# Side-chain replacements in a minibinder against Exosporium protein C

The target is Exosporium protein C from Paenibacillus.

Target sequence: MAQTLVEFGRSFQTNLDNGVIIPINATAKLILEFGINVPQATNFVELTTTVGWQVTNVFATPPDQPKLFLQVLMDGIVVGSAEQESISNDEEEPLEMTTTFQSILTNVSVGFHVLQVFASNPEDIQGDITLTGPINITGKVYTPV

Starting binder sequence: SYYELRRVVAAFVDEYRDELPEDFIDKAYDAVNEFEAAVDAGEDPEEAAYEFLRALKPEVIAADNEAAKELNRKLLIFYYEVKRQ

Backbone model:
Amino acid sequence: MAQTLVEFGRSFQTNLDNGVIIPINATAKLILEFGINVPQATNFVELTTTVGWQVTNVFATPPDQPKLFLQVLMDGIVVGSAEQESISNDEEEPLEMTTTFQSILTNVSVGFHVLQVFASNPEDIQGDITLTGPINITGKVYTPV
Amino acid sequence: SYYELRRVVAAFVDEYRDELPEDFIDKAYDAVNEFEAAVDAGEDPEEAAYEFLRALKPEVIAADNEAAKELNRKLLIFYYEVKRQ
């Protein structure tokens, strides 16, 4: 039996590098939100999250690693996460990075679900993180093999 | 111990007073006072020390001063050394 894409959802703030300026700190900020329908309990969900960010005001010696922490929540429950530390360096130029990760969900209840992405910098005393884009997520619901 | 925070700040200020903007010195001691008030009110010293560093960070950036940046670095080192213990 071939796998079939049966539902698609998406959210974005921008698809462009430097398309936004969103400062973040240690308090989690909601950056993406959308809904997706899961028609059957045997479906699985593929989420793909992309966040472009830059780091400034990092001092030249340790502690010098602010980090981007991303969480994906479905109906308020964490179903995916990623953490990326900056490369330590002095602050002469912003360090720019793009973080992309996938979350594969199984055993999702039938019906409509709300998906949210939160971003934070848990070590915000070590440097500043600004989300600059791209910032987007797609969700795809498949039939099982 | 995080209870040493005032001593760390004061020692640095005493050594580098001629290189630090007076407004920055005032704001650094204001932040120390807020840290001590928070601990006296029963807040966790580690959390209060983190909030002190968060409050100091924009002042370091605004000062745009090498001695102020060095104080911030020493305070970050102090924070994480005490946390590790």

Every structure and binding effect described here is a computational prediction, not a measurement.

## 1. K57F+L76F

Phenylalanine replaces binder K57 in helix 3 and L76 in helix 4. The starting design, which is the first baseline, has no reliable bound position, so its contacts are unknown. The predicted effect on binding is detrimental. The mutant cannot be placed reliably either, leaving the loss unexplained.

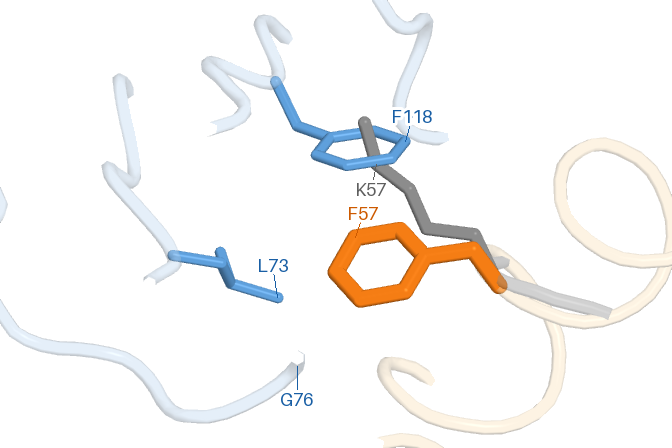
K57F near target L73, G76 and F118, with the earlier binder overlaid on the mutant's pose (old side chain gray, new one orange, target residues blue). Throughout, dashed lines are the polar contacts of just the one model drawn; the discussion ignores those that don't recur across predictions.

## 2. R73S+L76Y

In binder helix 4, R73 becomes a small serine and L76 an aromatic tyrosine; neither original has assignable contacts. The modelled outcome for engagement of the target is a loss. Docking remains uncertain, and the replacements cannot be judged separately.

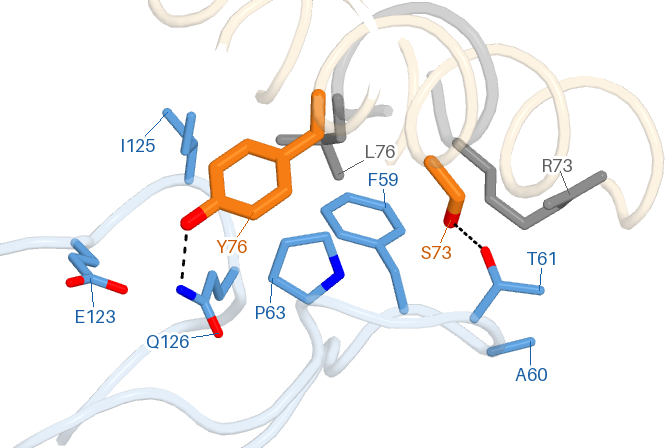
R73S+L76Y, with target residues including F59, A60, P63 and I125.

## 3. Y50W

Binder Y50 in helix 3, whose partners are undefined, becomes the larger tryptophan. With Y50W, the binder is predicted to grip the target worse. No dependable complex emerges to show why.

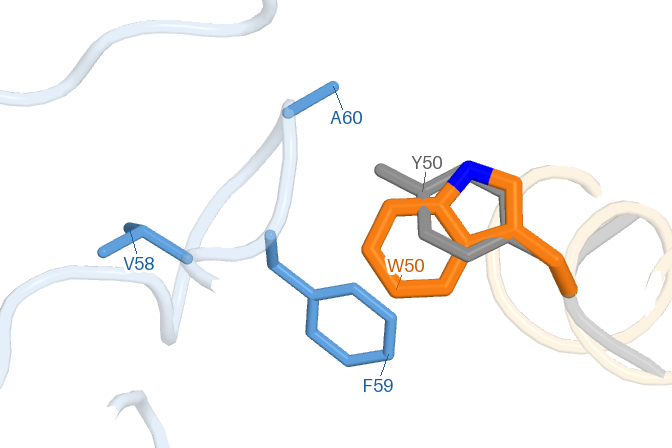
Y50W beside target V58, F59 and A60, with the earlier binder overlaid on the mutant's pose.

## 4. K57N

A shorter, neutral asparagine replaces binder K57, which has no established contacts. The mutant's computed interaction loses strength against the baseline. Its placement is unresolved, although both losing mutants at this position remove a positive charge, which may matter.

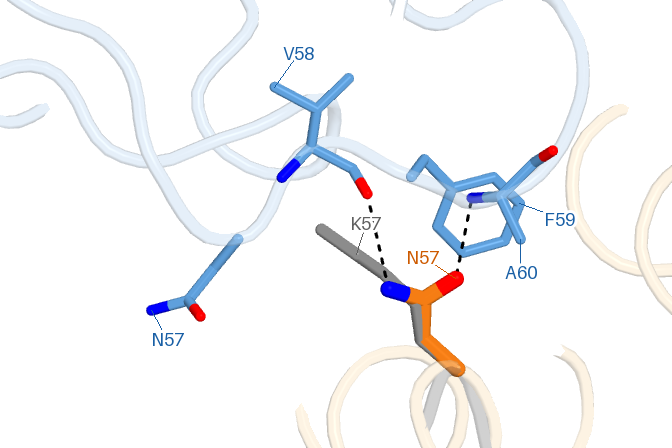
K57N beside target N57, V58, F59 and A60, with the earlier binder overlaid on the mutant's pose.

## 5. R73D+I77E

Acidic residues replace binder R73 and I77 in helix 4, both without known partners. Predicted binding is roughly at parity with the baseline. There is still no trustworthy pose to interpret, and the starting design is retained.

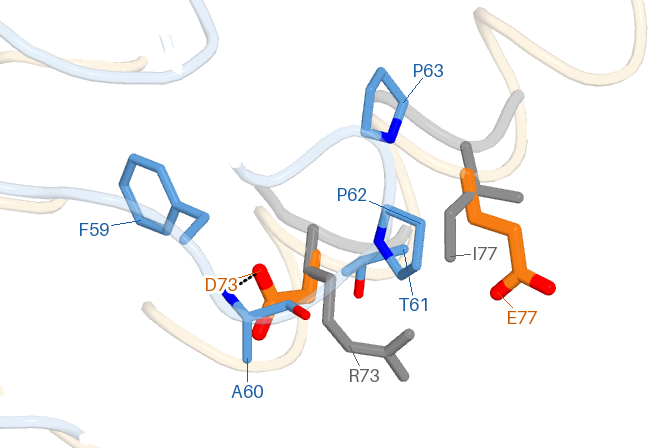
R73D+I77E beside the target stretch from F59 to P63.

## 6. K57R+R73M

Binder K57 becomes arginine, keeping its charge, while R73 becomes a nonpolar methionine. Neither has defined contacts beforehand. The predicted effect on binding is favorable, and the mutant becomes the baseline.

A credible complex now appears. Binder R57 forms a salt bridge with target D128, hydrogen-bonds to the backbone of target N57 and I125, and rests against those two residues and G127. Binder M73 lies against target F59 and A60. Arginine's branched guanidinium group can join an acid to several backbone carbonyls, which plausibly anchors the binder, but either replacement could contribute.

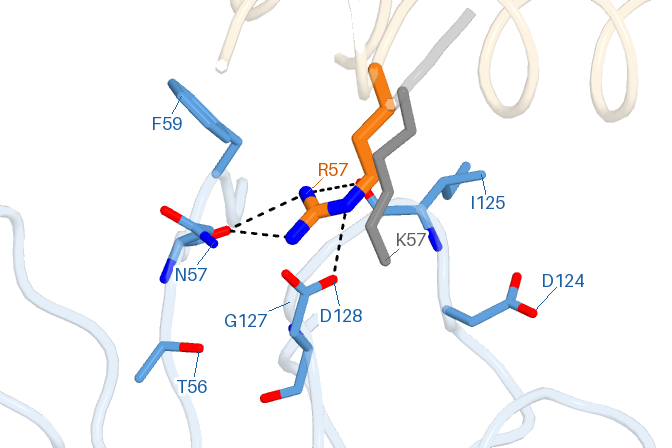
K57R among target residues including N57, I125, G127 and D128.

## 7. Y50I+L76F

Isoleucine replaces binder Y50, which hydrogen-bonds to target D124 and the backbone of P122 and D124 while leaning on I125. Phenylalanine replaces binder L76, which contacts target F59, T61 and I125. The computed outcome for engagement is a large loss. The defined pose disappears, perhaps because isoleucine lacks the hydrogen-bonding hydroxyl, though crowding by the new ring is also possible.

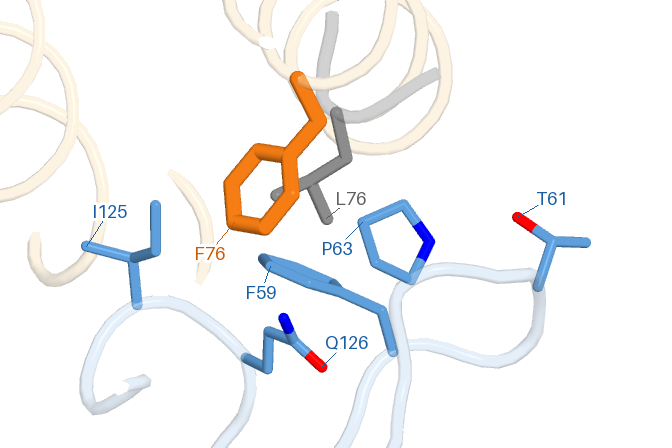
L76F with target F59, T61, P63, I125 and Q126.

## 8. N72I

Binder N72 in helix 4, which only grazes target F59, becomes isoleucine. With N72I, the binder is expected to grip the target far better, and the replacement is carried forward.

Binder I72 sits against the target F59 ring. Elsewhere, binder Y50 gains contact with target E123, binder I61 with target F59, and binder L76 with target A60. A branched hydrocarbon probably covers the aromatic ring better than a polar amide that prefers water, and may help both helices settle onto the loops.

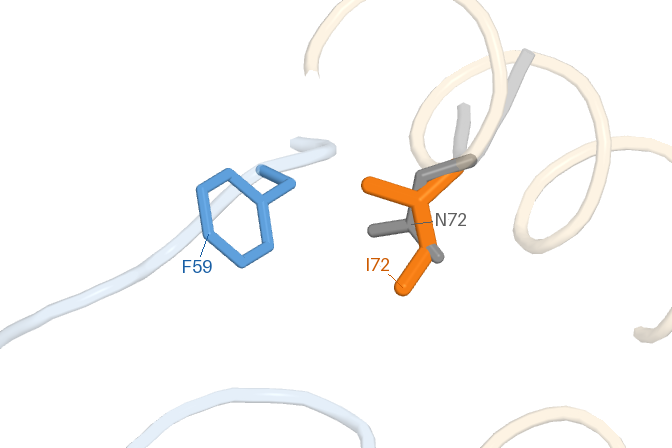
N72I beside target F59.

## 9. M73P+K83L

In binder helix 4, proline replaces M73, which touches target F59, and leucine replaces K83, which has no persistent target contact. The modelled interaction loses much strength against the baseline.

Binder P73 still meets target F59, and binder L83 remains unengaged. Binder L76 trades target A60 for P63, and binder R84 forms a salt bridge with target E123. Binder Y50 and V60 lose their packing against target E123 and F59, respectively. Proline lacks the backbone NH that a helix relies on, so distortion is a likely cause, though not an isolated one.

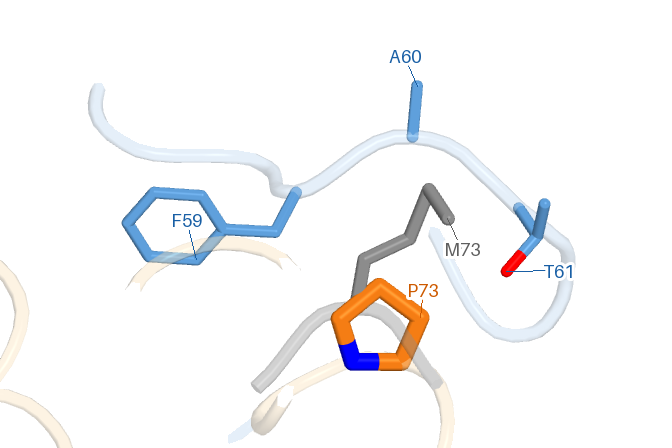
M73P with target F59, A60 and T61.

## 10. I61R+Y80Q

Binder I61 in helix 3, resting on target N57 and F59, becomes arginine. Glutamine replaces binder Y80 in helix 4, which lies against target P63, I125 and Q126 and hydrogen-bonds to E123 and Q126. Predicted binding shows a large loss relative to the baseline. The mutant has no reliable placement, possibly because both replacements exchange packing surface for flexible polar groups.

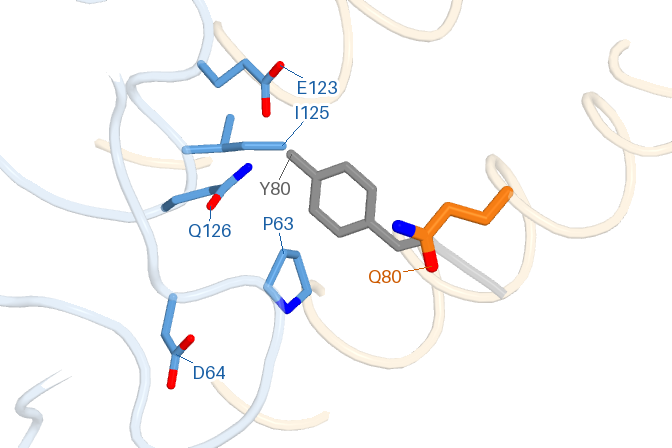
Y80Q with target P63, D64, E123, I125 and Q126.

## 11. V8I+A10D+M73K+I77F

Binder V8 and A10 in helix 1, neither in sustained contact with the target, become isoleucine and aspartate. Lysine replaces binder M73, which touches target F59, and phenylalanine replaces binder I77, which brushes target A60 and P62. The predicted effect on binding is favorable, and all four replacements enter the baseline.

Of the new residues, only K73 steadily meets the target, still at F59 and presumably through its hydrocarbon stem. Binder L76 gains contact with target F59, binder Y80 shifts from target P63 to D64, and binder R84 forms a salt bridge with that aspartate. The benefit may come from this adjusted seating, but no single replacement can be credited.

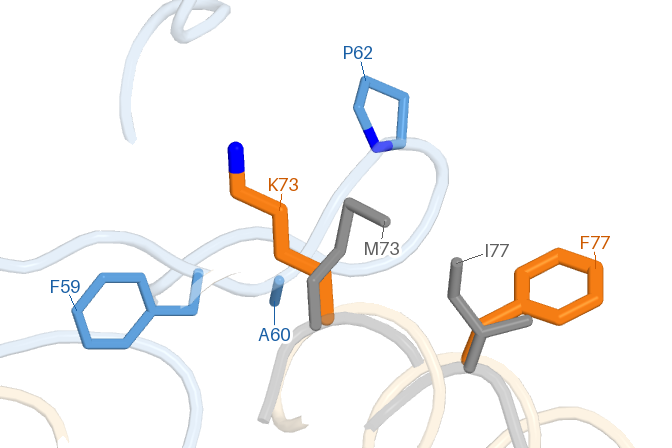
M73K+I77F with target F59, A60 and P62.

## 12. L76V

The shorter valine replaces binder L76, which contacts target F59, A60 and I125. The modelled outcome for engagement is essentially no change, and the baseline keeps leucine. Binder V76 retains only target A60, while binder Y50 gains a hydrogen bond to the target I125 backbone, which may offset the reduced packing.

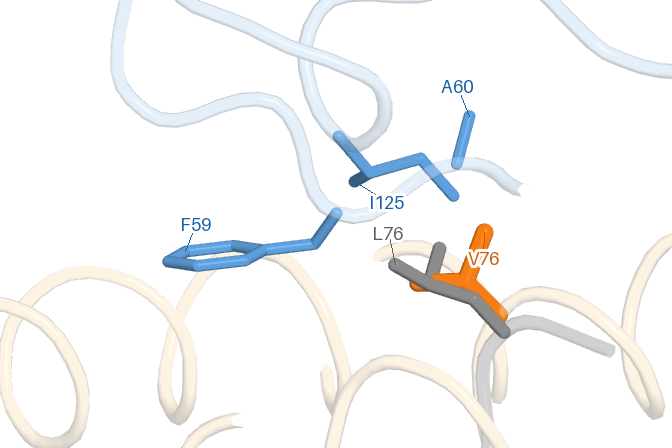
L76V with target F59, A60 and I125.

## 13. Y80S

Serine replaces binder Y80, which lies against target D64, E123, I125 and Q126 and hydrogen-bonds to E123 and Q126. With Y80S, the binder is predicted to grip the target far worse.

Binder S80 merely skims target P62 and P63. Binder I61 and K69 lose target F59, binder K73 gains target T61, and binder L76 exchanges target A60 for T61 and P63. Serine keeps a hydroxyl but apparently lacks the reach and surface to span both target loops.

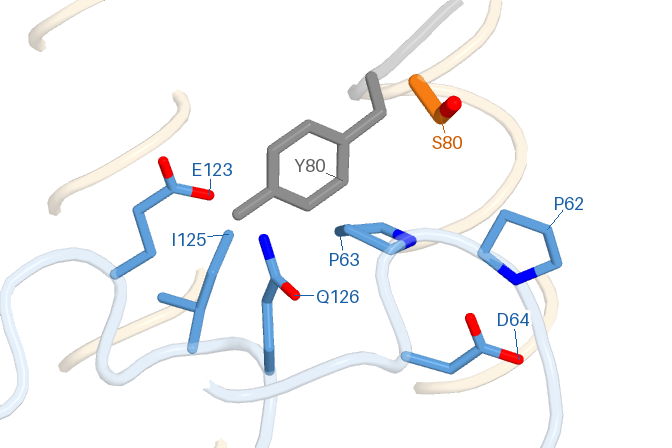
Y80S with target residues including P63, D64, E123 and Q126.

## 14. D14E+I72N+L76V+Y80F

Binder D14 in helix 1, with no lasting target contact, becomes glutamate, and I72, on target F59, reverts to asparagine. Valine replaces binder L76 against target F59, A60 and I125, and phenylalanine replaces binder Y80, the hydrogen-bond partner of target E123 and Q126. The computed interaction weakens greatly against the baseline.

Binder F80 preserves the ring contacts without the hydrogen bonds, V76 makes only glancing contacts, and E14 remains unengaged. Binder N72 touches target F59 and hydrogen-bonds to its backbone. Binder R57 gains packing against target N57, and binder K73 a salt bridge to target D90. Since L76V alone is neutral, losing the isoleucine and the tyrosine hydroxyl is the likelier explanation.

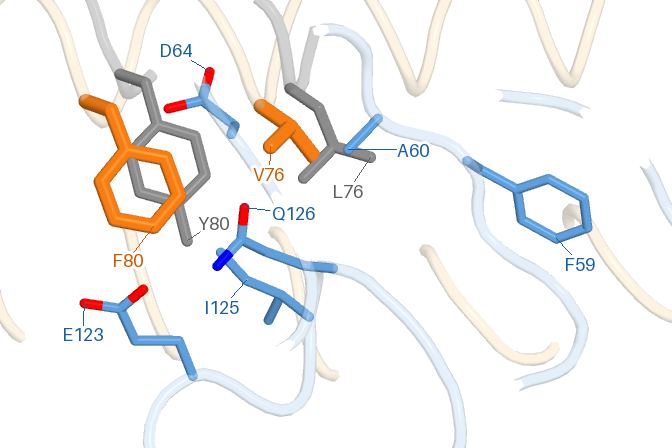
L76V+Y80F with target F59, A60, D64, E123, I125 and Q126.

## 15. L53M+V60W+I61Q+K73Q

In binder helix 3, methionine replaces L53, which touches target I125, and tryptophan replaces V60, which touches target F59. Glutamines replace binder I61, on target N57 and F59, and binder K73, also on F59. Predicted binding falls far below the baseline. No dependable pose remains; added bulk and polarity around target F59 may spoil its nonpolar enclosure.

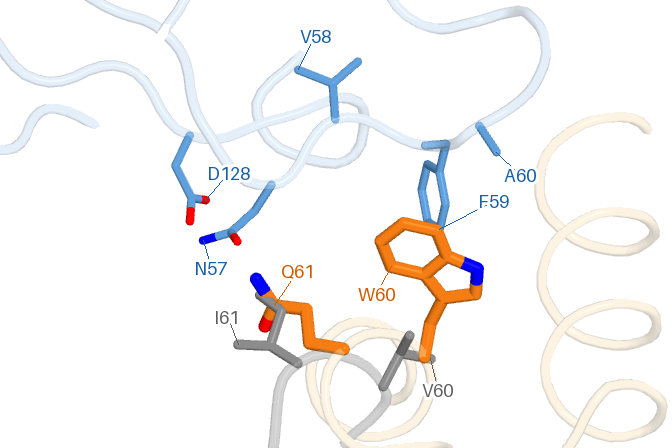
V60W+I61Q with target N57, V58, F59, A60 and D128.

## 16. Y50K+R54N+I61S+Y80G

Lysine replaces binder Y50, which contacts target E123, D124 and I125, and asparagine replaces binder R54 in helix 3, the salt-bridge partner of target D124. Binder I61, on target N57 and F59, becomes serine, while binder Y80, spanning target D64 and the E123 loop, becomes glycine. The predicted effect on binding is strongly detrimental. The binder cannot be docked convincingly, probably because several supports are removed together.

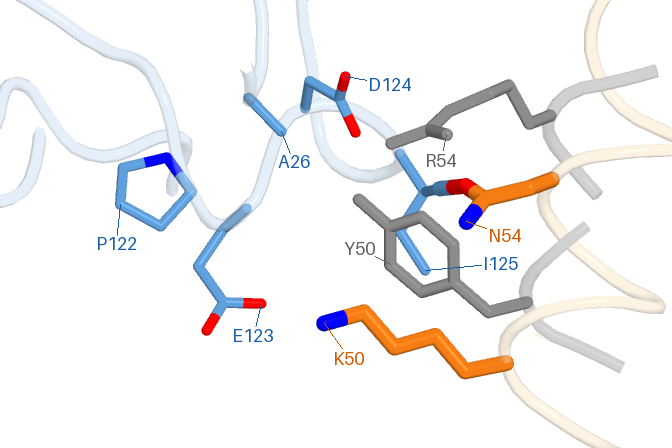
Y50K+R54N with target A26, P122, E123, D124 and I125.

## 17. R57E

Glutamate replaces binder R57, which pairs with target D128, hydrogen-bonds to the target backbone at N57 and I125, and touches F59, I125 and G127. The modelled outcome for engagement is a large loss. The bound position becomes uncertain. Glutamate cannot donate those hydrogen bonds and would likely repel target D128, consistent with a need for positive charge here.

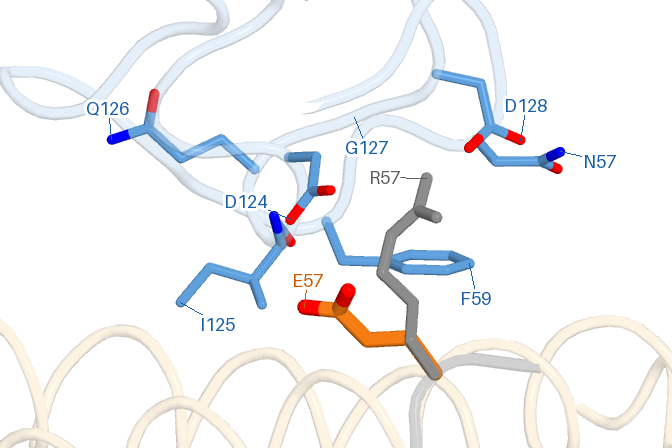
R57E overlaid on the earlier design's pose, with target residues including N57, D124, I125 and D128.

## 18. V39L+Y50E+R57K+K73R

Binder V39 in helix 2, without a steady target partner, becomes leucine, and glutamate replaces binder Y50 beside target E123, D124 and I125. Lysine replaces binder R57, which links target D128 to the N57 and I125 backbone, and arginine replaces binder K73 on target F59. With these replacements, the binder is expected to grip the target far worse.

Binder E50 touches target I125 but loses the hydrogen bonds and brings negative charge near target E123. Binder K57 keeps target D128 and F59, but its backbone bonding moves to target D124. Binder R73 retains target F59 and adds a salt bridge to E91, while binder L39 stays unengaged. Charge repulsion and loss of the arginine's link between loops are both plausible causes.

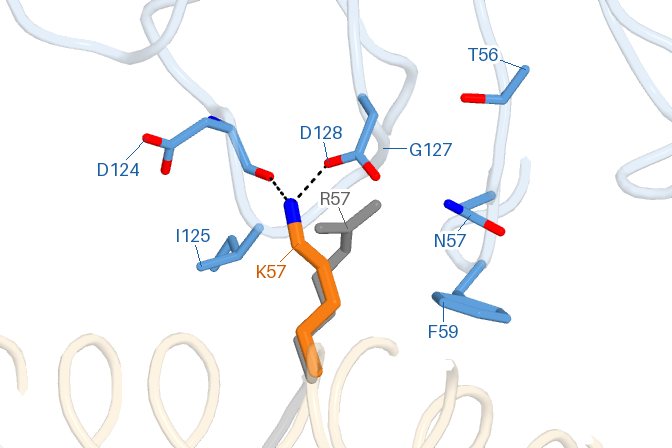
R57K with target residues including N57, F59, D124, I125 and D128.

## The best design and what the target favors

The best design is mutant 11, which carries V8I+A10D+K57R+N72I+R73K+I77F relative to the start. It is predicted to bind far better than the starting design, with a confidently modelled interface.

Final sequence: SYYELRRIVDAFVDEYRDELPEDFIDKAYDAVNEFEAAVDAGEDPEEAAYEFLRALRPEVIAADNEAAKELIKKLLFFYYEVKRQ

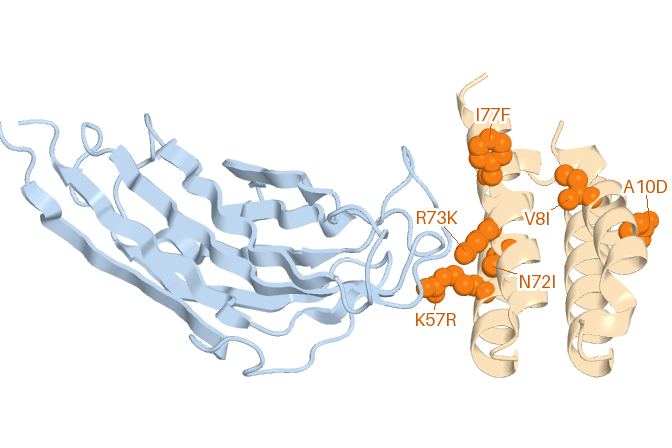
The whole final complex, with the target pale blue, the binder pale orange and side chains that differ from the start as orange spheres.

The predictions favor a binder whose helices 3 and 4 hold the target loops around F59 and I125. Target F59 suits a nonpolar enclosure made by binder V60, I61, I72 and L76, flanked by K69 and K73. Isoleucine at binder position 72 has the clearest individual support, and position 76 tolerates valine. Binder L53 and Y79 help cover target I125, though neither is tested alone.

The target's acidic residues and loop backbone favor positive charges and hydrogen-bond donors. Arginine at binder position 57 reaches target D128 and the backbone of both loops, while binder R54 and R84 pair with target D124 and D64. Tyrosines at binder positions 50 and 80 combine ring packing with hydrogen bonding.

The predictions most directly disfavor an acid at binder position 57 and a small side chain at 80. On the weaker evidence of combined replacements, they also argue against losing tyrosine at 50, placing proline within helix 4, and putting bulky or polar residues at 60 and 61, beside target F59.